Side-chain swaps in a minibinder against RecX

The target was the regulatory protein RecX from a Gammaproteobacteria bacterium.

Target sequence: MKELGEVRSKAVALLSRREYCRQEMVEKLISKGARREHAESVVEQLSTNGLISDERFSKALIQVRVRQGYGPVRIKYELTQRGVADDLATTCLSEWNDSWTQQLTRVIERKYGDHPANSFKEWAKRANFLKNRGFTTDQIHENLERYRKVSQTE

Starting binder sequence: NEEEEEEEKEKIYEILNELLLKAYEEHKKGIKGKYYKELEKLIKSKEVRLAFLEAARYGIRKTDDEDEKELYPEALQFMEELILEIQARQ

Modelled complex:
Amino acid sequence: MKELGEVRSKAVALLSRREYCRQEMVEKLISKGARREHAESVVEQLSTNGLISDERFSKALIQVRVRQGYGPVRIKYELTQRGVADDLATTCLSEWNDSWTQQLTRVIERKYGDHPANSFKEWAKRANFLKNRGFTTDQIHENLERYRKVSQTE
Amino acid sequence: NEEEEEEEKEKIYEILNELLLKAYEEHKKGIKGKYYKELEKLIKSKEVRLAFLEAARYGIRKTDDEDEKELYPEALQFMEELILEIQARQ
Repeated sequence: MKELGEVRSKAVALLSRREYCRQEMVEKLISKGARREHAESVVEQLSTNGLISDERFSKALIQVRVRQGYGPVRIKYELTQRGVADDLATTCLSEWNDSWTQQLTRVIERKYGDHPANSFKEWAKRANFLKNRGFTTDQIHENLERYRKVSQTE
Repeated sequence: NEEEEEEEKEKIYEILNELLLKAYEEHKKGIKGKYYKELEKLIKSKEVRLAFLEAARYGIRKTDDEDEKELYPEALQFMEELILEIQARQ
């Protein structure tokens, strides 16, 4: 894939399947045999024309990862690893600020049902699970009420 | 209601896809007919370009025919070429 027209055609075909951020599209085209300068030119053109958007990509990825039970720390890491600017990733995630507590509760209920943690060891296990899912320490501490209730009855 | 809104969105996608694919058929025949000309007018808007892209994604998911699935990326490639032609005239 050496001609600019072939690179552009491949990029449009990839976009017909899903959103891409600029850097991921550049790297994808290069992996398919495009020269870097051609891949960068095509991506700039498609971005100017409104067919590629890092903001649109970020919002789409966040929705998918939230549905899969991930928290904001892990989602932000993935966005930046794919080449989304840190400021944009933060801004897109901030739209979910009022939803993370509900998301964390949903993830806990899916994993553990409505069974409270019966010991500090069980609480610590659940906290570690939520940390690995990418929730912040503050968000995890919001579950302390459930542990306190169990500890008080022992 | 959310079901009515999703059904209306899907109907819009079907209208856009009919226009896109018919314009592409005219292009393949070497004619600039009414669908070609309407597409050319509409894609001057970036928001409409995105709507055609989203409609094409919907069309690919909806159809079970592999040959029909391949028409959508081809028609989008034609749309992108047409956008470049419009820009070159300015």

All structures, and every gain, loss or lack of effect described here, were computed rather than measured.

Step 1. The binder was changed from R to Y at position 57, in helix 3. The arginine had hydrogen-bonded to the backbone of target L15 and R18, lain against S16, R18 and E19, and formed a salt bridge with E19. The swap was strongly disfavored by the calculation. No reliable binding arrangement emerged, probably because tyrosine supplies neither the positive charge nor the multiple hydrogen-bond donors of arginine.

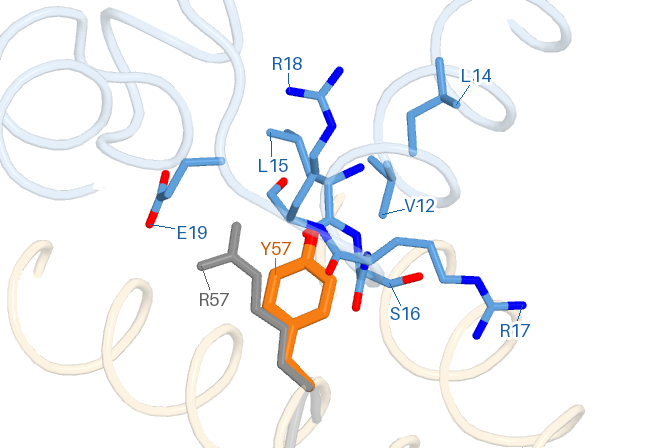
R to Y at binder position 57, overlaid on the earlier pose near target L15 to E19, with the old side chain gray, the new one orange and target residues blue. Throughout, dashed lines are the polar contacts of just the one model drawn; the text goes by what most predictions agree on, which may be fewer bonds.

Step 2. The starting design next received R to L at position 57, replacing the same link to the target backbone and E19. This variant was predicted to bind far worse and could not be placed with confidence. Leucine suits a helix, but its hydrocarbon side chain presumably had little to offer this polar site.

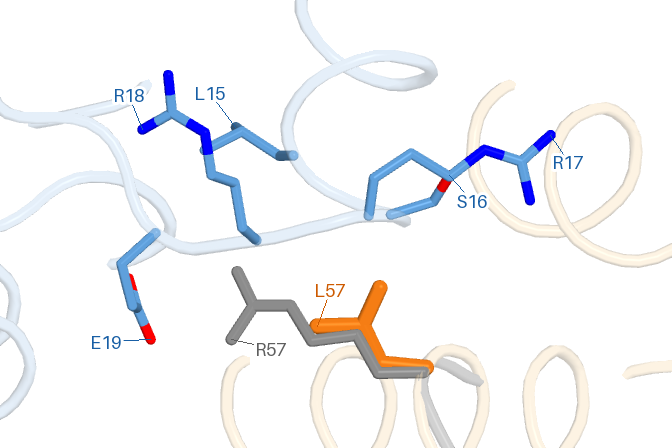
R to L at binder position 57, overlaid on the earlier pose beside target L15 to E19.

Step 3. Swapping R to N at position 57 put a small amide where arginine had reached target L15, R18 and E19. The calculation heavily disfavored it, leaving the binding geometry uncertain. Asparagine can donate hydrogen bonds, so polarity alone seemed insufficient without arginine's length and charge.

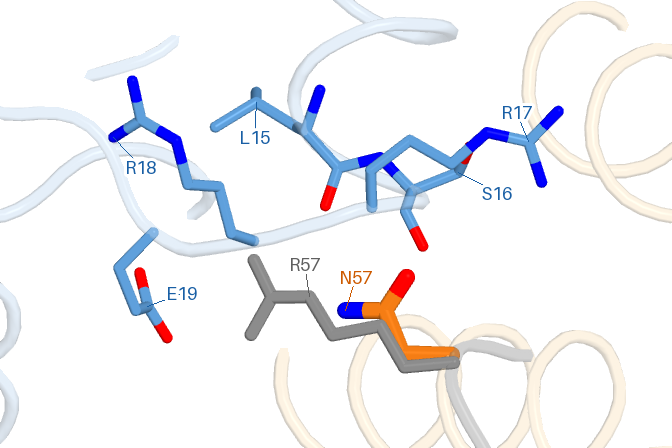
R to N at binder position 57, superimposed on the earlier pose with target L15 to E19.

Step 4. In binder helix 4, L to I at position 76 reshaped a side chain that had rested on target S16. The swap was predicted to be harmful. Isoleucine met target V12 instead, while binder Q77 lost V12 and moved its hydrogen bond from the backbone of target S9 to its side chain. Binder P73 gained contact with target S16. Leucine's shape may have helped seat its neighbors.

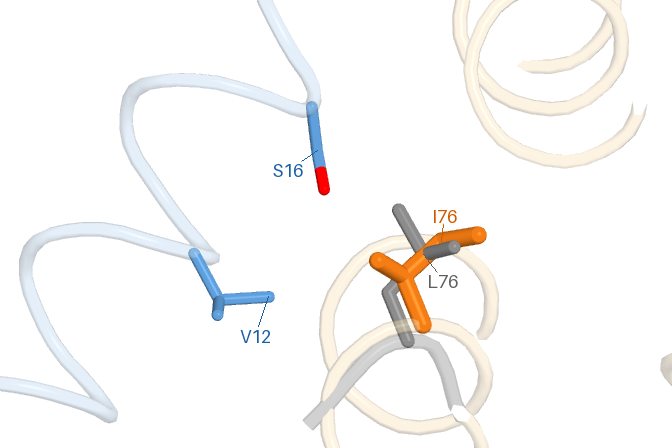
L to I at binder position 76, with target V12 and S16.

Step 5. The reverse exchange, I to L at position 60, altered a helix 3 residue that also touched target S16. Binding was predicted to be worse. Leucine still touched S16, and binder I83 gained contact with target N49, so the contacts did not explain the decline.

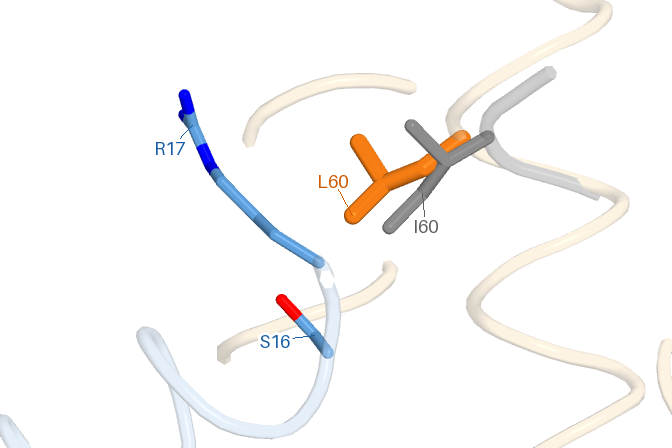
I to L at binder position 60, with target S16 and R17.

Step 6. With I to F at position 60, an aromatic ring replaced the isoleucine beside target S16. This was predicted to be very harmful, and no dependable model of the complex resulted. The rigid, nonpolar ring may have fitted poorly against this polar stretch of the target.

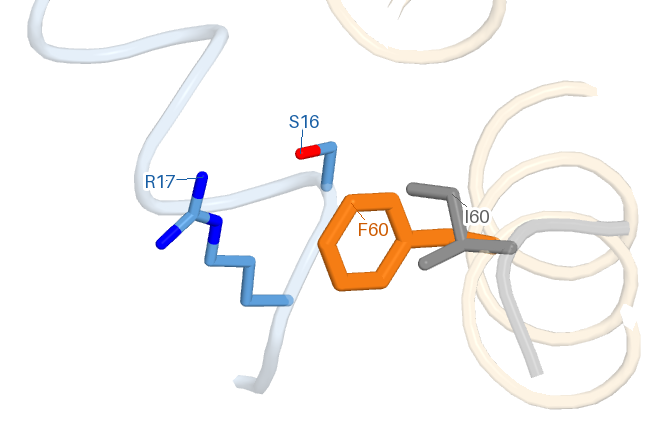
I to F at binder position 60, near target S16 and R17.

Step 7. The swap was Q to K at position 77, in helix 4, where glutamine had hydrogen-bonded to the backbone of target S9 and touched S9 and V12. The calculation disfavored it, and the starting design remained the current lead. Lysine kept only the packing against S9, suggesting that the backbone bond, the V12 contact or both mattered.

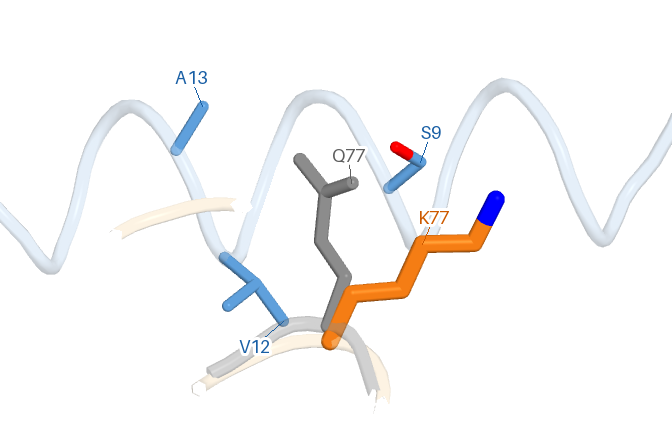
Q to K at binder position 77, with target S9, V12 and A13.

Step 8. A turn earlier in helix 4, P to A at position 73 replaced a proline lying against target A13. The variant was predicted to bind better and became the current lead. Alanine kept the A13 contact, binder I83 met target N49, and binder K69 came near the similarly charged target R17. Alanine's greater helix propensity plausibly contributed, along with a size that still fitted.

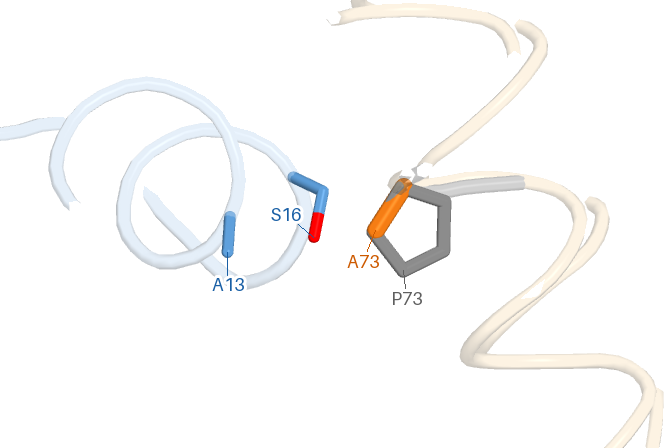
P to A at binder position 73, with target A13 and S16.

Step 9. On this new background, Q to K at position 77 again removed the glutamine that engaged the target's S9 backbone and V12. Predicted binding was worse. Lysine bonded to the S9 side chain, while binder A73 and I83 lost their packing against target A13 and N49, respectively. The new hydrogen bond apparently could not replace glutamine's interactions.

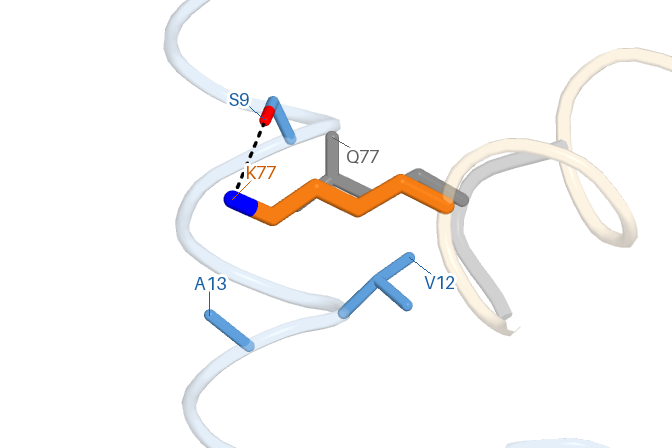
Q to K at binder position 77, beside target S9, V12 and A13.

Step 10. Exchanging L to N at position 76 made polar a binder residue that had leaned on target S16. The calculation strongly disfavored the swap and gave no trustworthy placement. Together with step 4, this suggested a need for both leucine's hydrophobicity and its shape; asparagine is also a poor helix former.

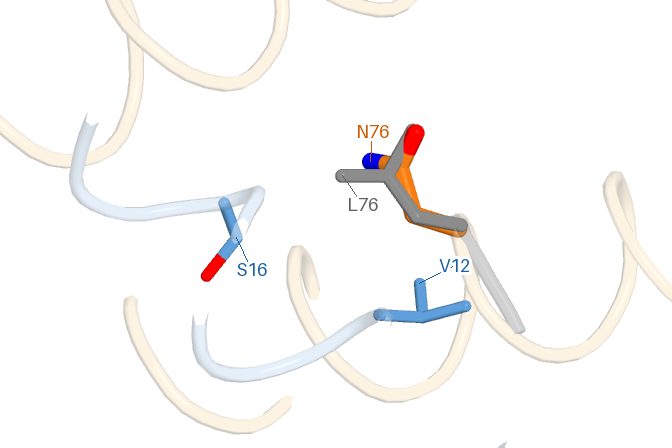
L to N at binder position 76, overlaid on the earlier pose with target V12 and S16.

Step 11. In helix 4, E to L at position 80 replaced a glutamate that had touched target R8, V12 and L46 and hydrogen-bonded to N49. The swap was favored by the calculation and joined A73 in the current lead. Leucine retained only the R8 and V12 contacts. Binder R49 shifted its hydrogen bond from the backbone of target N49 to its side chain, and binder I83 eased away from N49. Avoiding a partly buried charge beside target V12 may have outweighed the lost interactions.

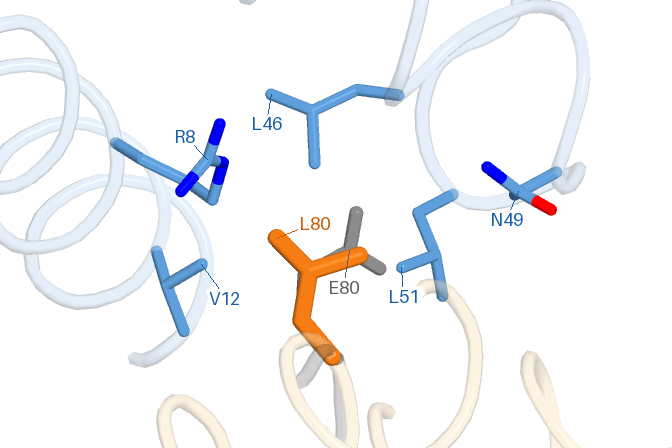
E to L at binder position 80, with target R8, V12, L46, N49 and L51.

Step 12. R to L at position 57 was repeated in the current lead, where arginine still held the target's L15 and R18 backbone and E19. Much worse binding was predicted, with no well-defined complex. The helix 4 swaps evidently could not compensate for losing this polar network.

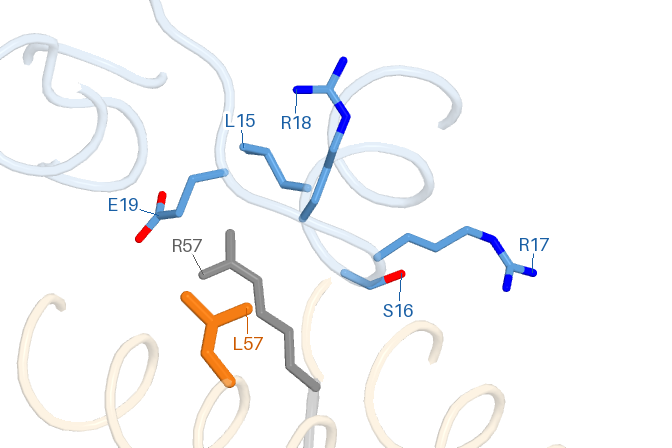
R to L at binder position 57, with target L15 to E19.

Step 13. The swap I to M at position 83 changed a helix 4 residue that only grazed target N49. It was predicted to be harmless but offered no gain and was not kept. Methionine likewise only brushed N49, probably leaving it too peripheral to matter. Elsewhere, binder R49 returned to the backbone of target N49, and binder E66 formed a salt bridge with target R17.

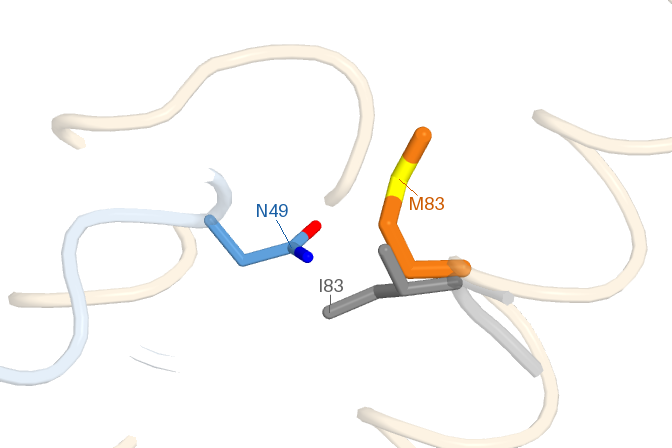
I to M at binder position 83, with target N49.

Step 14. Next came I to Y at position 60, where isoleucine by now touched both target S16 and R17. The calculation disfavored the variant. Tyrosine lost S16 but lay against R17 and hydrogen-bonded to it, and binder R57 and R61 also gained contacts with R17. Its hydroxyl may explain why the penalty was milder than phenylalanine's, yet isoleucine's compact, branched shape seemed to fit better than either ring or leucine.

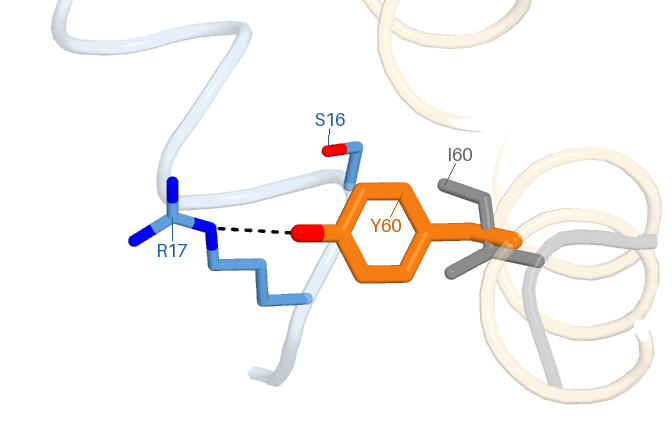
I to Y at binder position 60, with target S16 and R17.

Step 15. In helix 3, K to A at position 46 trimmed a lysine that had hydrogen-bonded to the backbone of target T48 and touched N49. Predicted binding was essentially unchanged, and the lysine was retained. Alanine scarcely reached target N49, whose backbone gained a hydrogen bond from binder R49. Either the lysine's bond was worth little or the new one offset its loss.

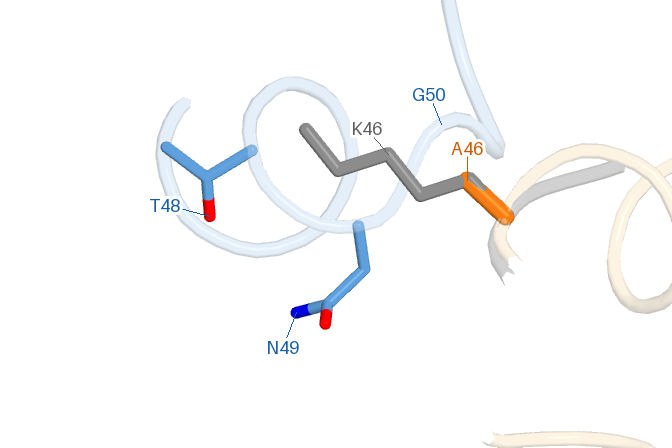
K to A at binder position 46, with target T48, N49 and G50.

Step 16. The swap A to W at position 73 enlarged a binder residue in only light contact with target V12, A13 and S16. It was predicted to be severely harmful. Tryptophan lay against target R17, which lost its contact with binder I60, while binder E81 gained a salt bridge with target R8. The bulky ring probably could not fit where alanine and proline had, disturbing the nearby packing.

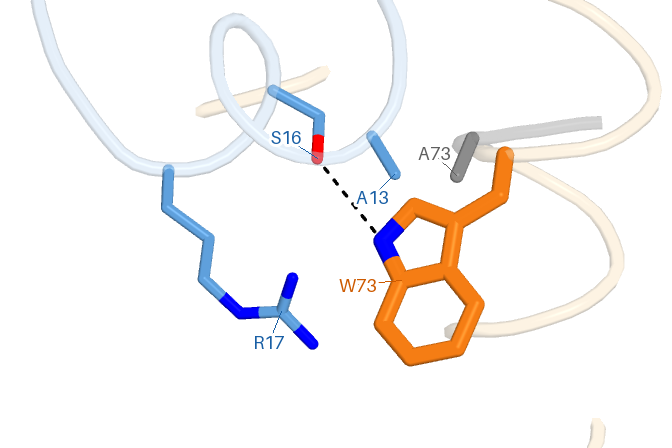
A to W at binder position 73, with target A13, S16 and R17.

The best design overall came from step 11. It carried P to A at position 73 and E to L at position 80, and was predicted to bind better than the start, with a confidently modelled interface.

Final binder sequence: NEEEEEEEKEKIYEILNELLLKAYEEHKKGIKGKYYKELEKLIKSKEVRLAFLEAARYGIRKTDDEDEKELYAEALQFMLELILEIQARQ

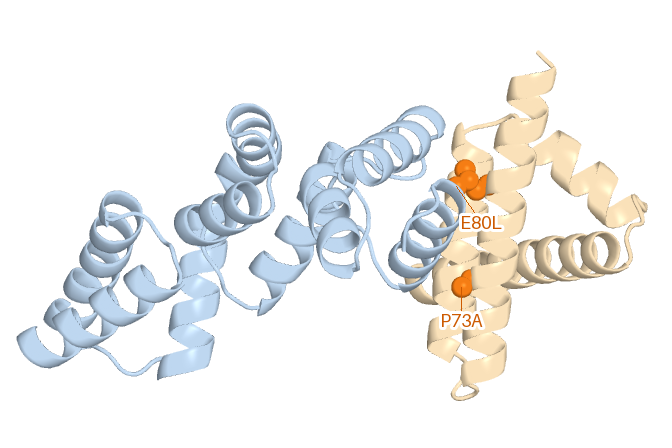
The final complex, with the target pale blue, the binder pale orange and the changed side chains, A73 and L80, as orange spheres.

The predictions favored a binder that met RecX with helices 3 and 4, anchored by arginine at position 57 against the target's L15 and R18 backbone and E19. Along the target helix from R8 to R17, they preferred binder isoleucine at 60, a small alanine at 73, leucine at 76 and 80, and glutamine at 77 for the S9 backbone. Binder L50, L53 and L84 added packing, and R49 and Q87 hydrogen-bonded to target N49, although none of these was varied. Binder positions 46 and 83 each tolerated the one swap tried. The calculation weighed most heavily against replacing binder R57 or introducing phenylalanine at 60, tryptophan at 73 or asparagine at 76. It also disfavored lysine at 77, tyrosine at 60, and even exchanging leucine and isoleucine beside target S16, where shape appeared to count as well as hydrophobicity.